Editing a minibinder against a C2 domain-containing protein

The target is a C2 domain-containing protein from Passeriformes, possibly a single domain of it.

Target sequence: LQVRVLRARDLPAKDPNGLSDPYVKIYLLPDRKKKFQTKVLRRTLNPEWDEAFSFGVPFGELPARRLHFGVYDFDRFSRHDLIGQVVLENLLEVAEARPEVPIWRDIQE

Starting minibinder: QELAAANPDEYNEARPGGPAILFRLKPGGGDEEETVTTLLLSFNEEELSEDELYYLLAYADDDEEYEELYERVKRILRRRRRRR

Modelled complex:
Amino acid sequence: LQVRVLRARDLPAKDPNGLSDPYVKIYLLPDRKKKFQTKVLRRTLNPEWDEAFSFGVPFGELPARRLHFGVYDFDRFSRHDLIGQVVLENLLEVAEARPEVPIWRDIQE
Amino acid sequence: QELAAANPDEYNEARPGGPAILFRLKPGGGDEEETVTTLLLSFNEEELSEDELYYLLAYADDDEEYEELYERVKRILRRRRRRR
Repeated sequence: LQVRVLRARDLPAKDPNGLSDPYVKIYLLPDRKKKFQTKVLRRTLNPEWDEAFSFGVPFGELPARRLHFGVYDFDRFSRHDLIGQVVLENLLEVAEARPEVPIWRDIQE
Repeated sequence: QELAAANPDEYNEARPGGPAILFRLKPGGGDEEETVTTLLLSFNEEELSEDELYYLLAYADDDEEYEELYERVKRILRRRRRRR
């Protein structure tokens, strides 16, 4: 399963300057040991990562798996704030019905 | 009737004006080597860039397996700012 994280929009500001340093962690749940992460972008509420990752899992496992995007605000002094998350189920159906077509999803706080 | 043009350039499942993420999926592909593995193999306390250290700090955040790495990278970043 290939996942490309293109961009986000309208992130809520967490810093006093009204900007964030966002990055994304990606898991294919329920496994939490294998993860991918985007680069940390700086001072933006509309980040454009455009990074691709590949999970080497058999198609037969996808119905039992959920794709989790965690969107965080980087801070080098303290633990990072979770801005929000997206959980995507029915991965085989989505990947086959919408191959290579970008999908917008709300980031849930 | 214009039903034949039903393949949109994007699917929008998000509300207007709220925070949203754009991604796409493709079936297939093999397992990829993690970026963290490459950085750790080349880890030299004075050669990693600030962006690479930020990547490691984020990767190690809230992860028990990487708590020692988290503290080490924090110390490196603090030390670099104090050196002038």

All structures and binding effects below are predicted by computation, and none is an experimental result.

1. With F23->V, L25->I and E50->A, predicted affinity falls sharply. In the binder's strand, F23 lies against target F69, L88, I103 and R105, whereas valine reaches only F69. Nearby, I25 trades target V3, V94 and A95 for L1, L67 and L88 and loses a backbone hydrogen bond to E100. In the binder's second helix, A50 gives up a salt bridge to target R42. Poorer hydrophobic filling probably contributes, and the starting design remains the running best.

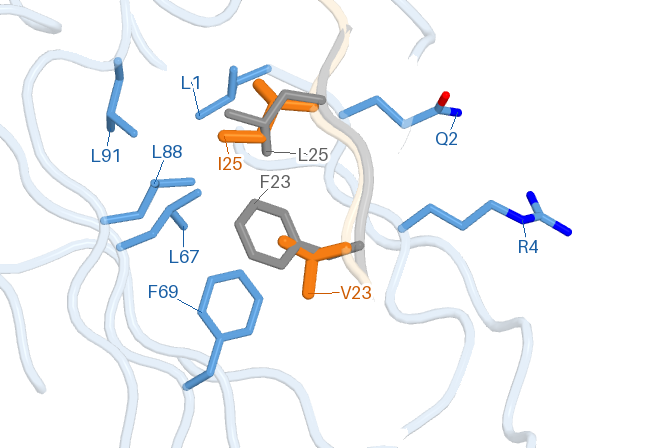
L25->I and F23->V near target L1, L67, F69 and L88, with old side chains gray, new ones orange and target residues blue. Dashes in these pictures mark polar contacts in a single prediction; the description keeps to bonds found in a majority of the models.

2. A58->Q and K74->A make the modelled interaction much weaker. A58, in the binder's second helix, rests against target Y23 and hydrogen-bonds through its backbone to K25. Glutamine loses both and only grazes target S78. The third-helix K74 has just marginal contact to lose, so bulk at position 58 is the likelier cause. Neither edit is kept.

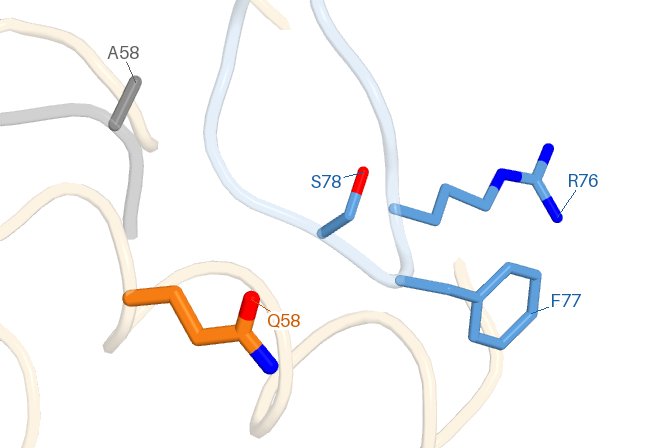
A58->Q near target R76, F77 and S78, with the old binder laid onto the new pose.

3. Predicted affinity falls with A20->E and E50->M. On the binder's strand, E20 keeps alanine's contacts and adds a salt bridge to target R9, but it also sits near the like-charged D106. Binder M50 cannot form the salt bridge to target R42, and binder E10 loses its hold on target R7, P102 and W104. These costs seem to outweigh the new charge pair, and the variant is dropped.

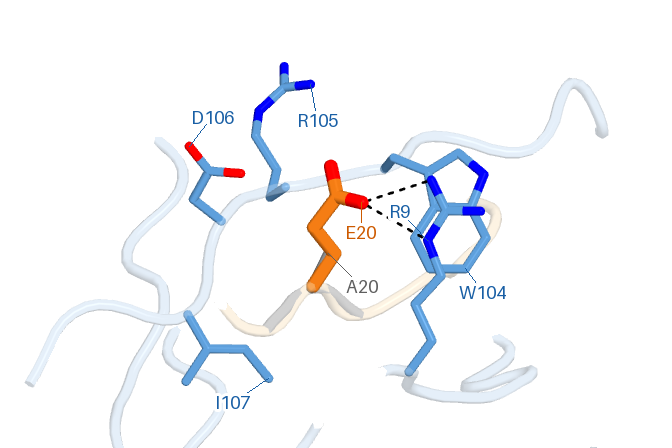
A20->E among target R9, W104, R105 and D106.

4. R24->T and D61->Y make the modelled interaction stronger. The binder strand's R24 forms a salt bridge with target E100 but crowds the positive R4. Threonine, a good strand former, removes both charge interactions, keeps the backbone pairing and adds contact with target V101. In the loop after the second helix, binder Y61 still lies against target R79 and H80, without aspartate's salt bridge. Relief of repulsion may help, though neither edit is tested alone. This variant becomes the running best.

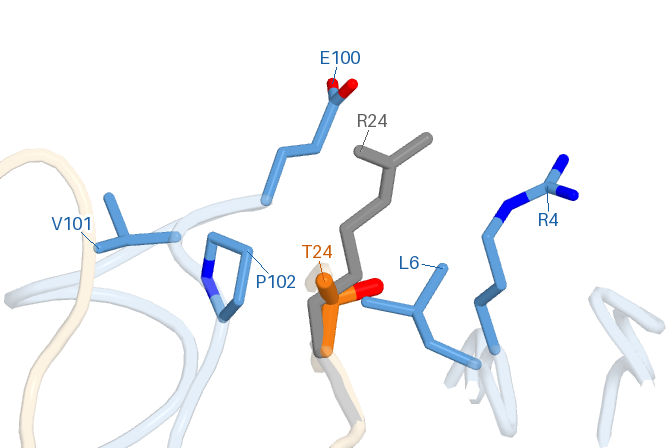
R24->T beside target R4, E100, V101 and P102.

5. After D9->Y, Y11->V and G29->S, predicted affinity is essentially unchanged. All are in binder loops, and positions 9 and 29 only skim the target before and after. V11 swaps target V101 for I103 while retaining backbone hydrogen bonds to P102 and W104, which may matter more here than the ring. The running best stays as it is.

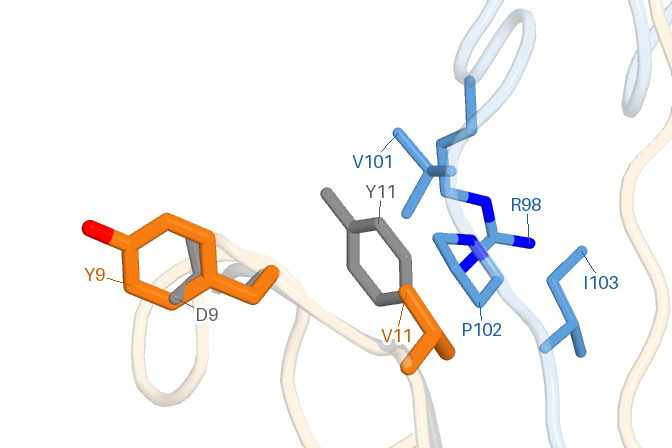
Y11->V and D9->Y near target R98, V101, P102 and I103.

6. The combination P19->L, G29->V and Y61->T brings a steep fall in predicted affinity. The pose shifts. Just before the binder's strand, P19 sits against target L11, P12 and I107, while leucine moves to W49, F69 and V86, and its backbone partner changes from I107 to R105. Binder T61 loses target R79 and H80, and V29 stays peripheral. Proline may help keep the strand in register, and all the edits are discarded.

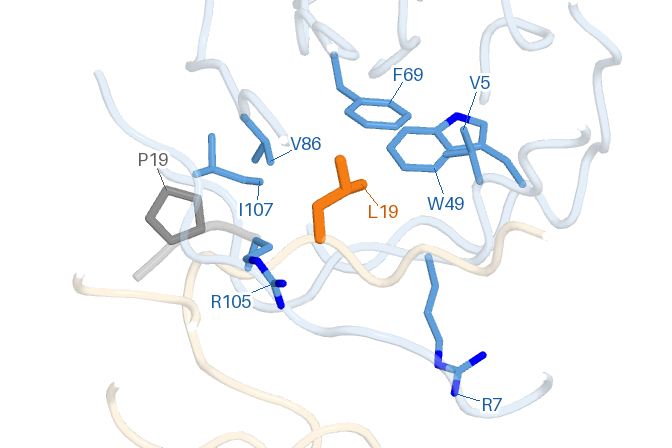
P19->L near target W49, F69, V86, R105 and I107, with the old binder laid onto the new pose.

7. The modelled interaction weakens with L22->F and E34->D. On the binder's strand, phenylalanine keeps the backbone pairing with target L6 and R7 but exchanges P102 and I103 for R9. In the following loop, binder D34 loses glutamate's contacts with target K34, K35 and F36. The ring may fit less snugly, and the shorter acid may lack reach. The running best is retained.

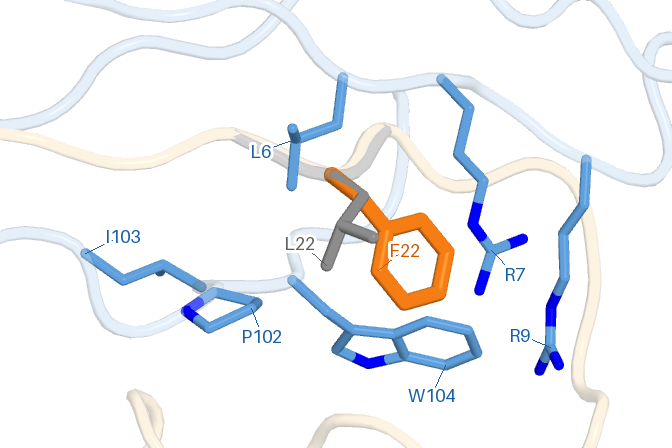
L22->F among target L6, R7, R9, P102, I103 and W104.

8. E32->R together with Y54->Q lowers predicted affinity. Binder loop residue E32 hydrogen-bonds to target K34 and S54 and touches F36. Arginine keeps only a contact with S54, and its charge plausibly suits this lysine-rich area poorly. In the binder's second helix, Q54 retains target F74 but loses V40, R42 and R76. Both edits are set aside.

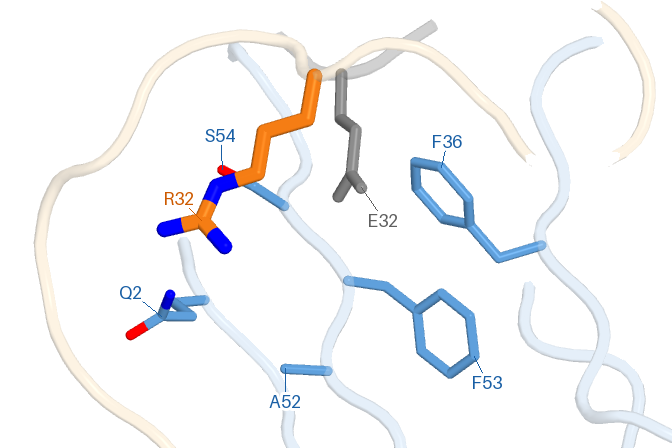
E32->R near target F36, F53 and S54.

9. With I21->Y and L22->M in the binder's strand, the modelled interaction gets weaker. Tyrosine keeps target V5, F69 and I107 and adds W49 and V86, while methionine loses I103. Binder E13 also loses its salt bridge to target R98. A large polar ring may strain this hydrophobic site, but the contacts do not settle the cause. The variant is not kept.

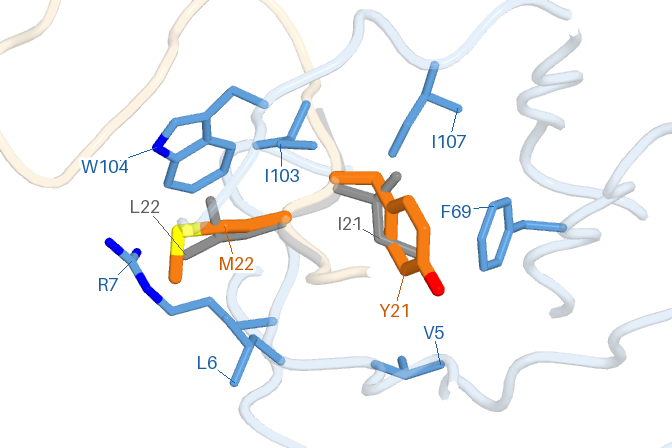
I21->Y and L22->M among target V5, L6, F69, I103, W104 and I107.

10. P27->N and E33->Q leave predicted affinity about level. Just past the binder's strand, P27 touches target A95, which asparagine merely brushes. Binder loop position 33 has no lasting target contact with either side chain. Both sites appear tolerant, and the running best is unchanged.

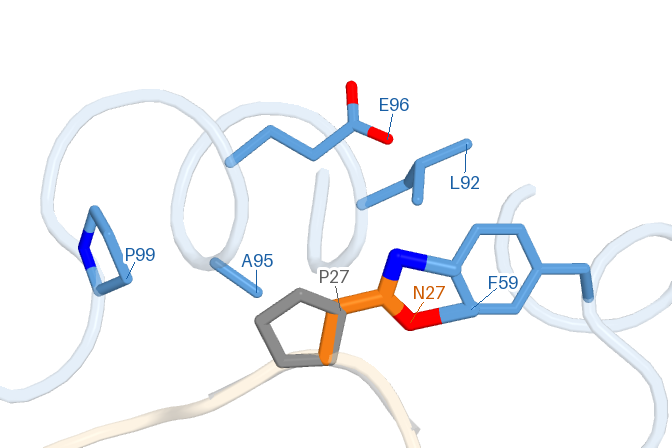
P27->N near target F59, L92, A95 and E96.

11. For F23->I, L57->I and Y59->V, predicted affinity falls. Like valine earlier, binder I23 touches target F69 but misses L88, I103 and R105, again suggesting that a short branched side chain underfills this site. In the binder's second helix, I57 keeps target F74 and R76, while V59 keeps its backbone hydrogen bonds but no longer lies along K35. None is carried forward.

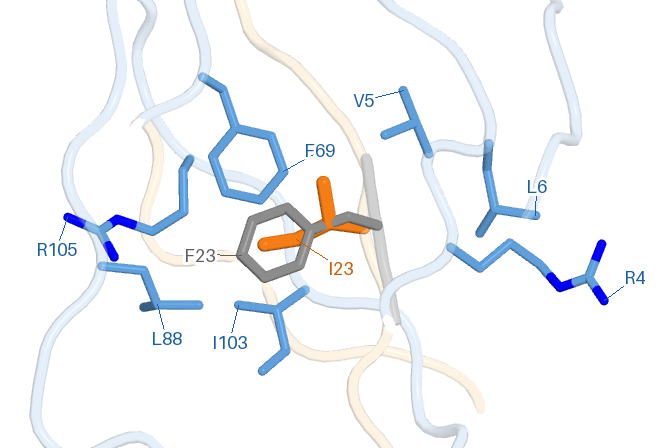
F23->I near target F69, L88, I103 and R105.

12. With Y54->D, L57->N and Y59->W, all in the binder's second helix, predicted affinity rises. D54 forms salt bridges with target R42 and R76, which neither tyrosine nor glutamine can, although binder E50 loses its own bridge to R42. N57 keeps target F74 and adds hydrogen bonds to H80 and the R76 backbone. The broader ring of W59 covers target F36 as well as K35 and Q37. Each change plausibly suits this basic, partly aromatic surface, so the credit cannot be divided. This is the new running best.

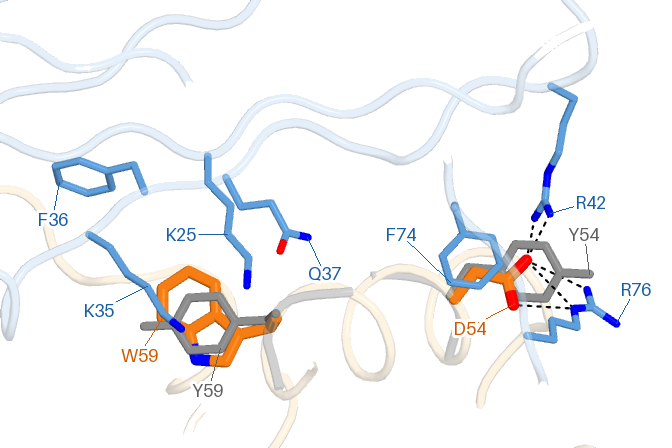
Y54->D and Y59->W with target K35, F36, Q37, R42, F74 and R76.

13. F23->K, E32->Q and E34->D weaken the modelled interaction. Binder K23 is long enough to reach target F69, L88 and R105, but it loses I103 and places a positive charge among hydrophobic residues and beside R105. Length alone therefore seems insufficient. Binder Q32 preserves glutamate's contacts, whereas D34 only grazes target K34. The running best stands.

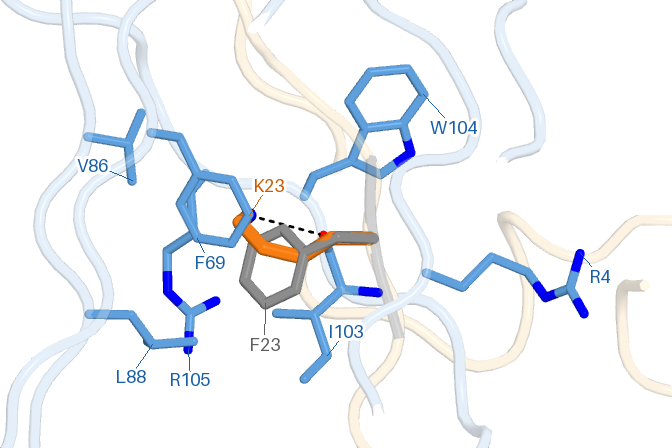
F23->K among target F69, L88, I103 and R105.

14. Predicted affinity falls after Y55->H and Y61->M. In the binder's second helix, Y55 stretches across target Q37, T38 and K39, while the smaller histidine holds only Q37. Binder M61 keeps target R79 and H80 and adds Y72, but loses the hydrogen bond to the H80 backbone. Tyrosine's combination of ring and hydroxyl may matter at either site, and both tyrosines stay.

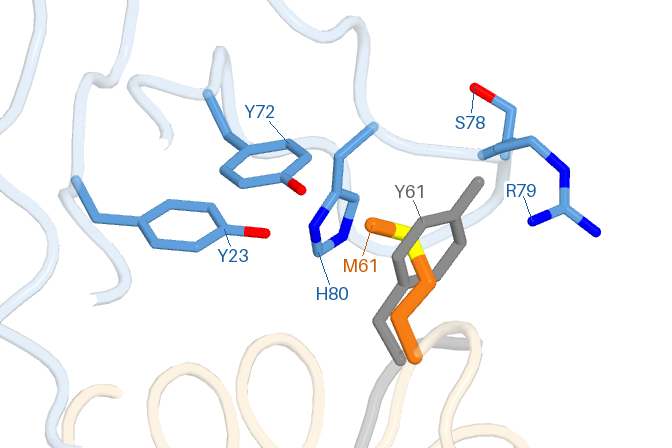
Y61->M beside target Y72, R79 and H80.

15. A14->I and P19->F, in the loop preceding the binder's strand, give a weaker modelled interaction. A14 lies against target W104, R105 and D106, but isoleucine makes no stable contact, and binder Y11 loses its backbone bonds to target P102 and W104. Binder F19 keeps proline's contacts and adds target D10 and E109. Bulk at position 14 or lost rigidity at 19 may unseat the loop. The variant is dropped.

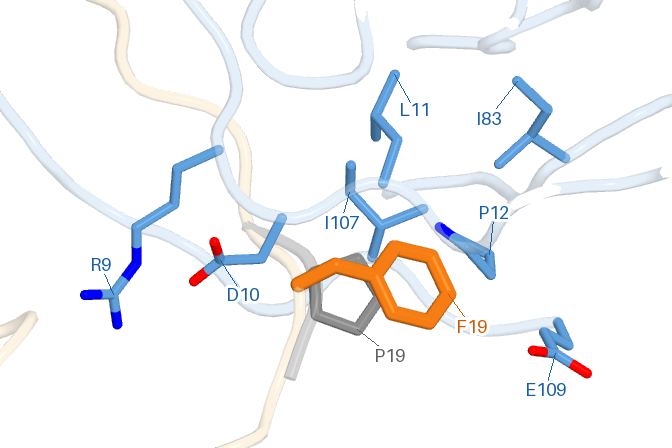
P19->F near target D10, L11, P12, I107 and E109.

16. The modelled interaction gets weaker with T24->E, L25->M and Y55->S. On the binder's strand, E24 touches target R4 without forming a salt bridge and loses V101 and P102, while M25 trades target V3 for L1 and L91. Binder S55 keeps only a backbone hydrogen bond to target Q37. As with histidine, reduced coverage at position 55 is a plausible cost. The edits are not kept.

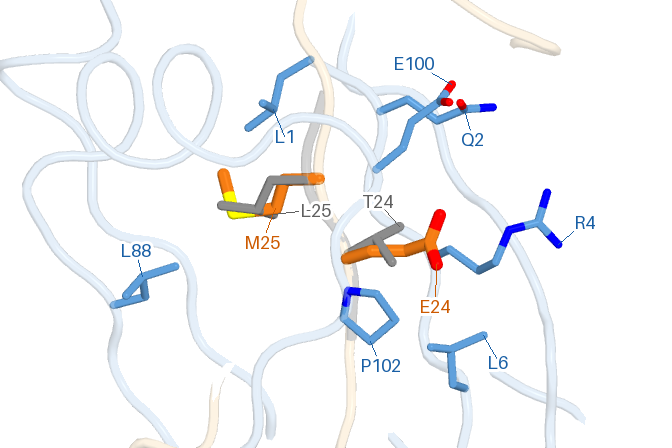
L25->M and T24->E near target L1, R4, L88, E100 and P102.

17. With A58->R and R81->L, predicted affinity falls. Binder R58 keeps alanine's contacts and adds target V40, and third-helix L81 touches target F77 just as arginine does. These contacts do not explain the decline. However, binder D51 loses its salt bridge to target R42, and Y55 a hydrogen bond to Q37, so a large residue at 58 may disturb the helix. The running best is kept.

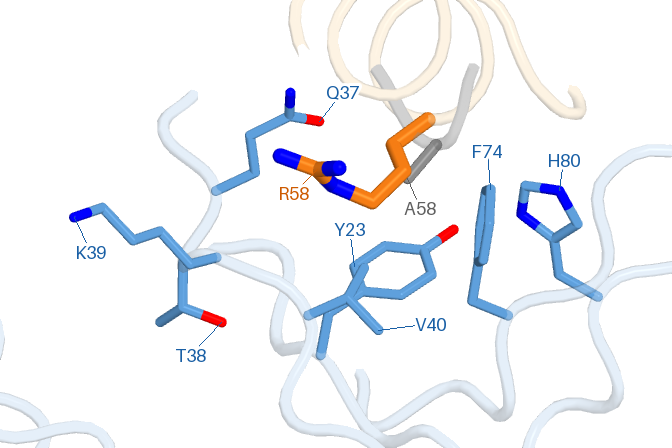
A58->R among target Y23, Q37, V40 and F74.

The best design overall is variant 12, which carries R24->T, Y54->D, L57->N, Y59->W and D61->Y. Its modelled interaction is much stronger than that of the starting design, and its interface is predicted with confidence.

Final sequence: QELAAANPDEYNEARPGGPAILFTLKPGGGDEEETVTTLLLSFNEEELSEDELDYLNAWAYDDEEYEELYERVKRILRRRRRRR

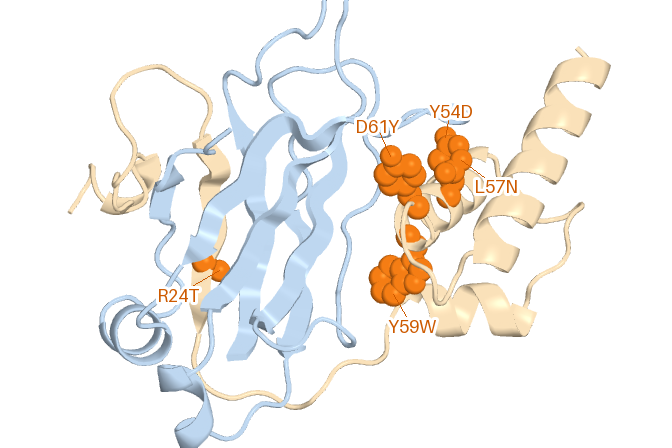
The whole final complex, with the target pale blue, the binder pale orange and side chains that differ from the start as orange spheres.

The predictions favor a binder that holds two regions of this target, although grouped edits make each individual preference an inference. At the first, binder residues 20 to 26 form a strand paired between target Q2 to R9 and E100 to R105. This strand does best with hydrophobic I21, L22, F23 and L25, and with neutral threonine at 24 beside target R4. Small A14 and rigid P19 suit the approach to it, while E32 and E34 suit the loop near target K34.

At the second region, the predictions favor a binder helix offering acidic D51 and D54 to target R42 and R76, and hydrogen-bonding N57 to H80. Position 58 should stay small against target Y23, with large aromatic side chains at 55, 59 and 61 spread over target K35 to K39, R79 and H80. Binder positions 9, 11, 27, 29 and 33 appear more forgiving. The changes to avoid are short or charged side chains at 23, bulk at 14 or 58, replacement of P19, smaller residues at 55, and positive charge facing the target's lysines and arginines.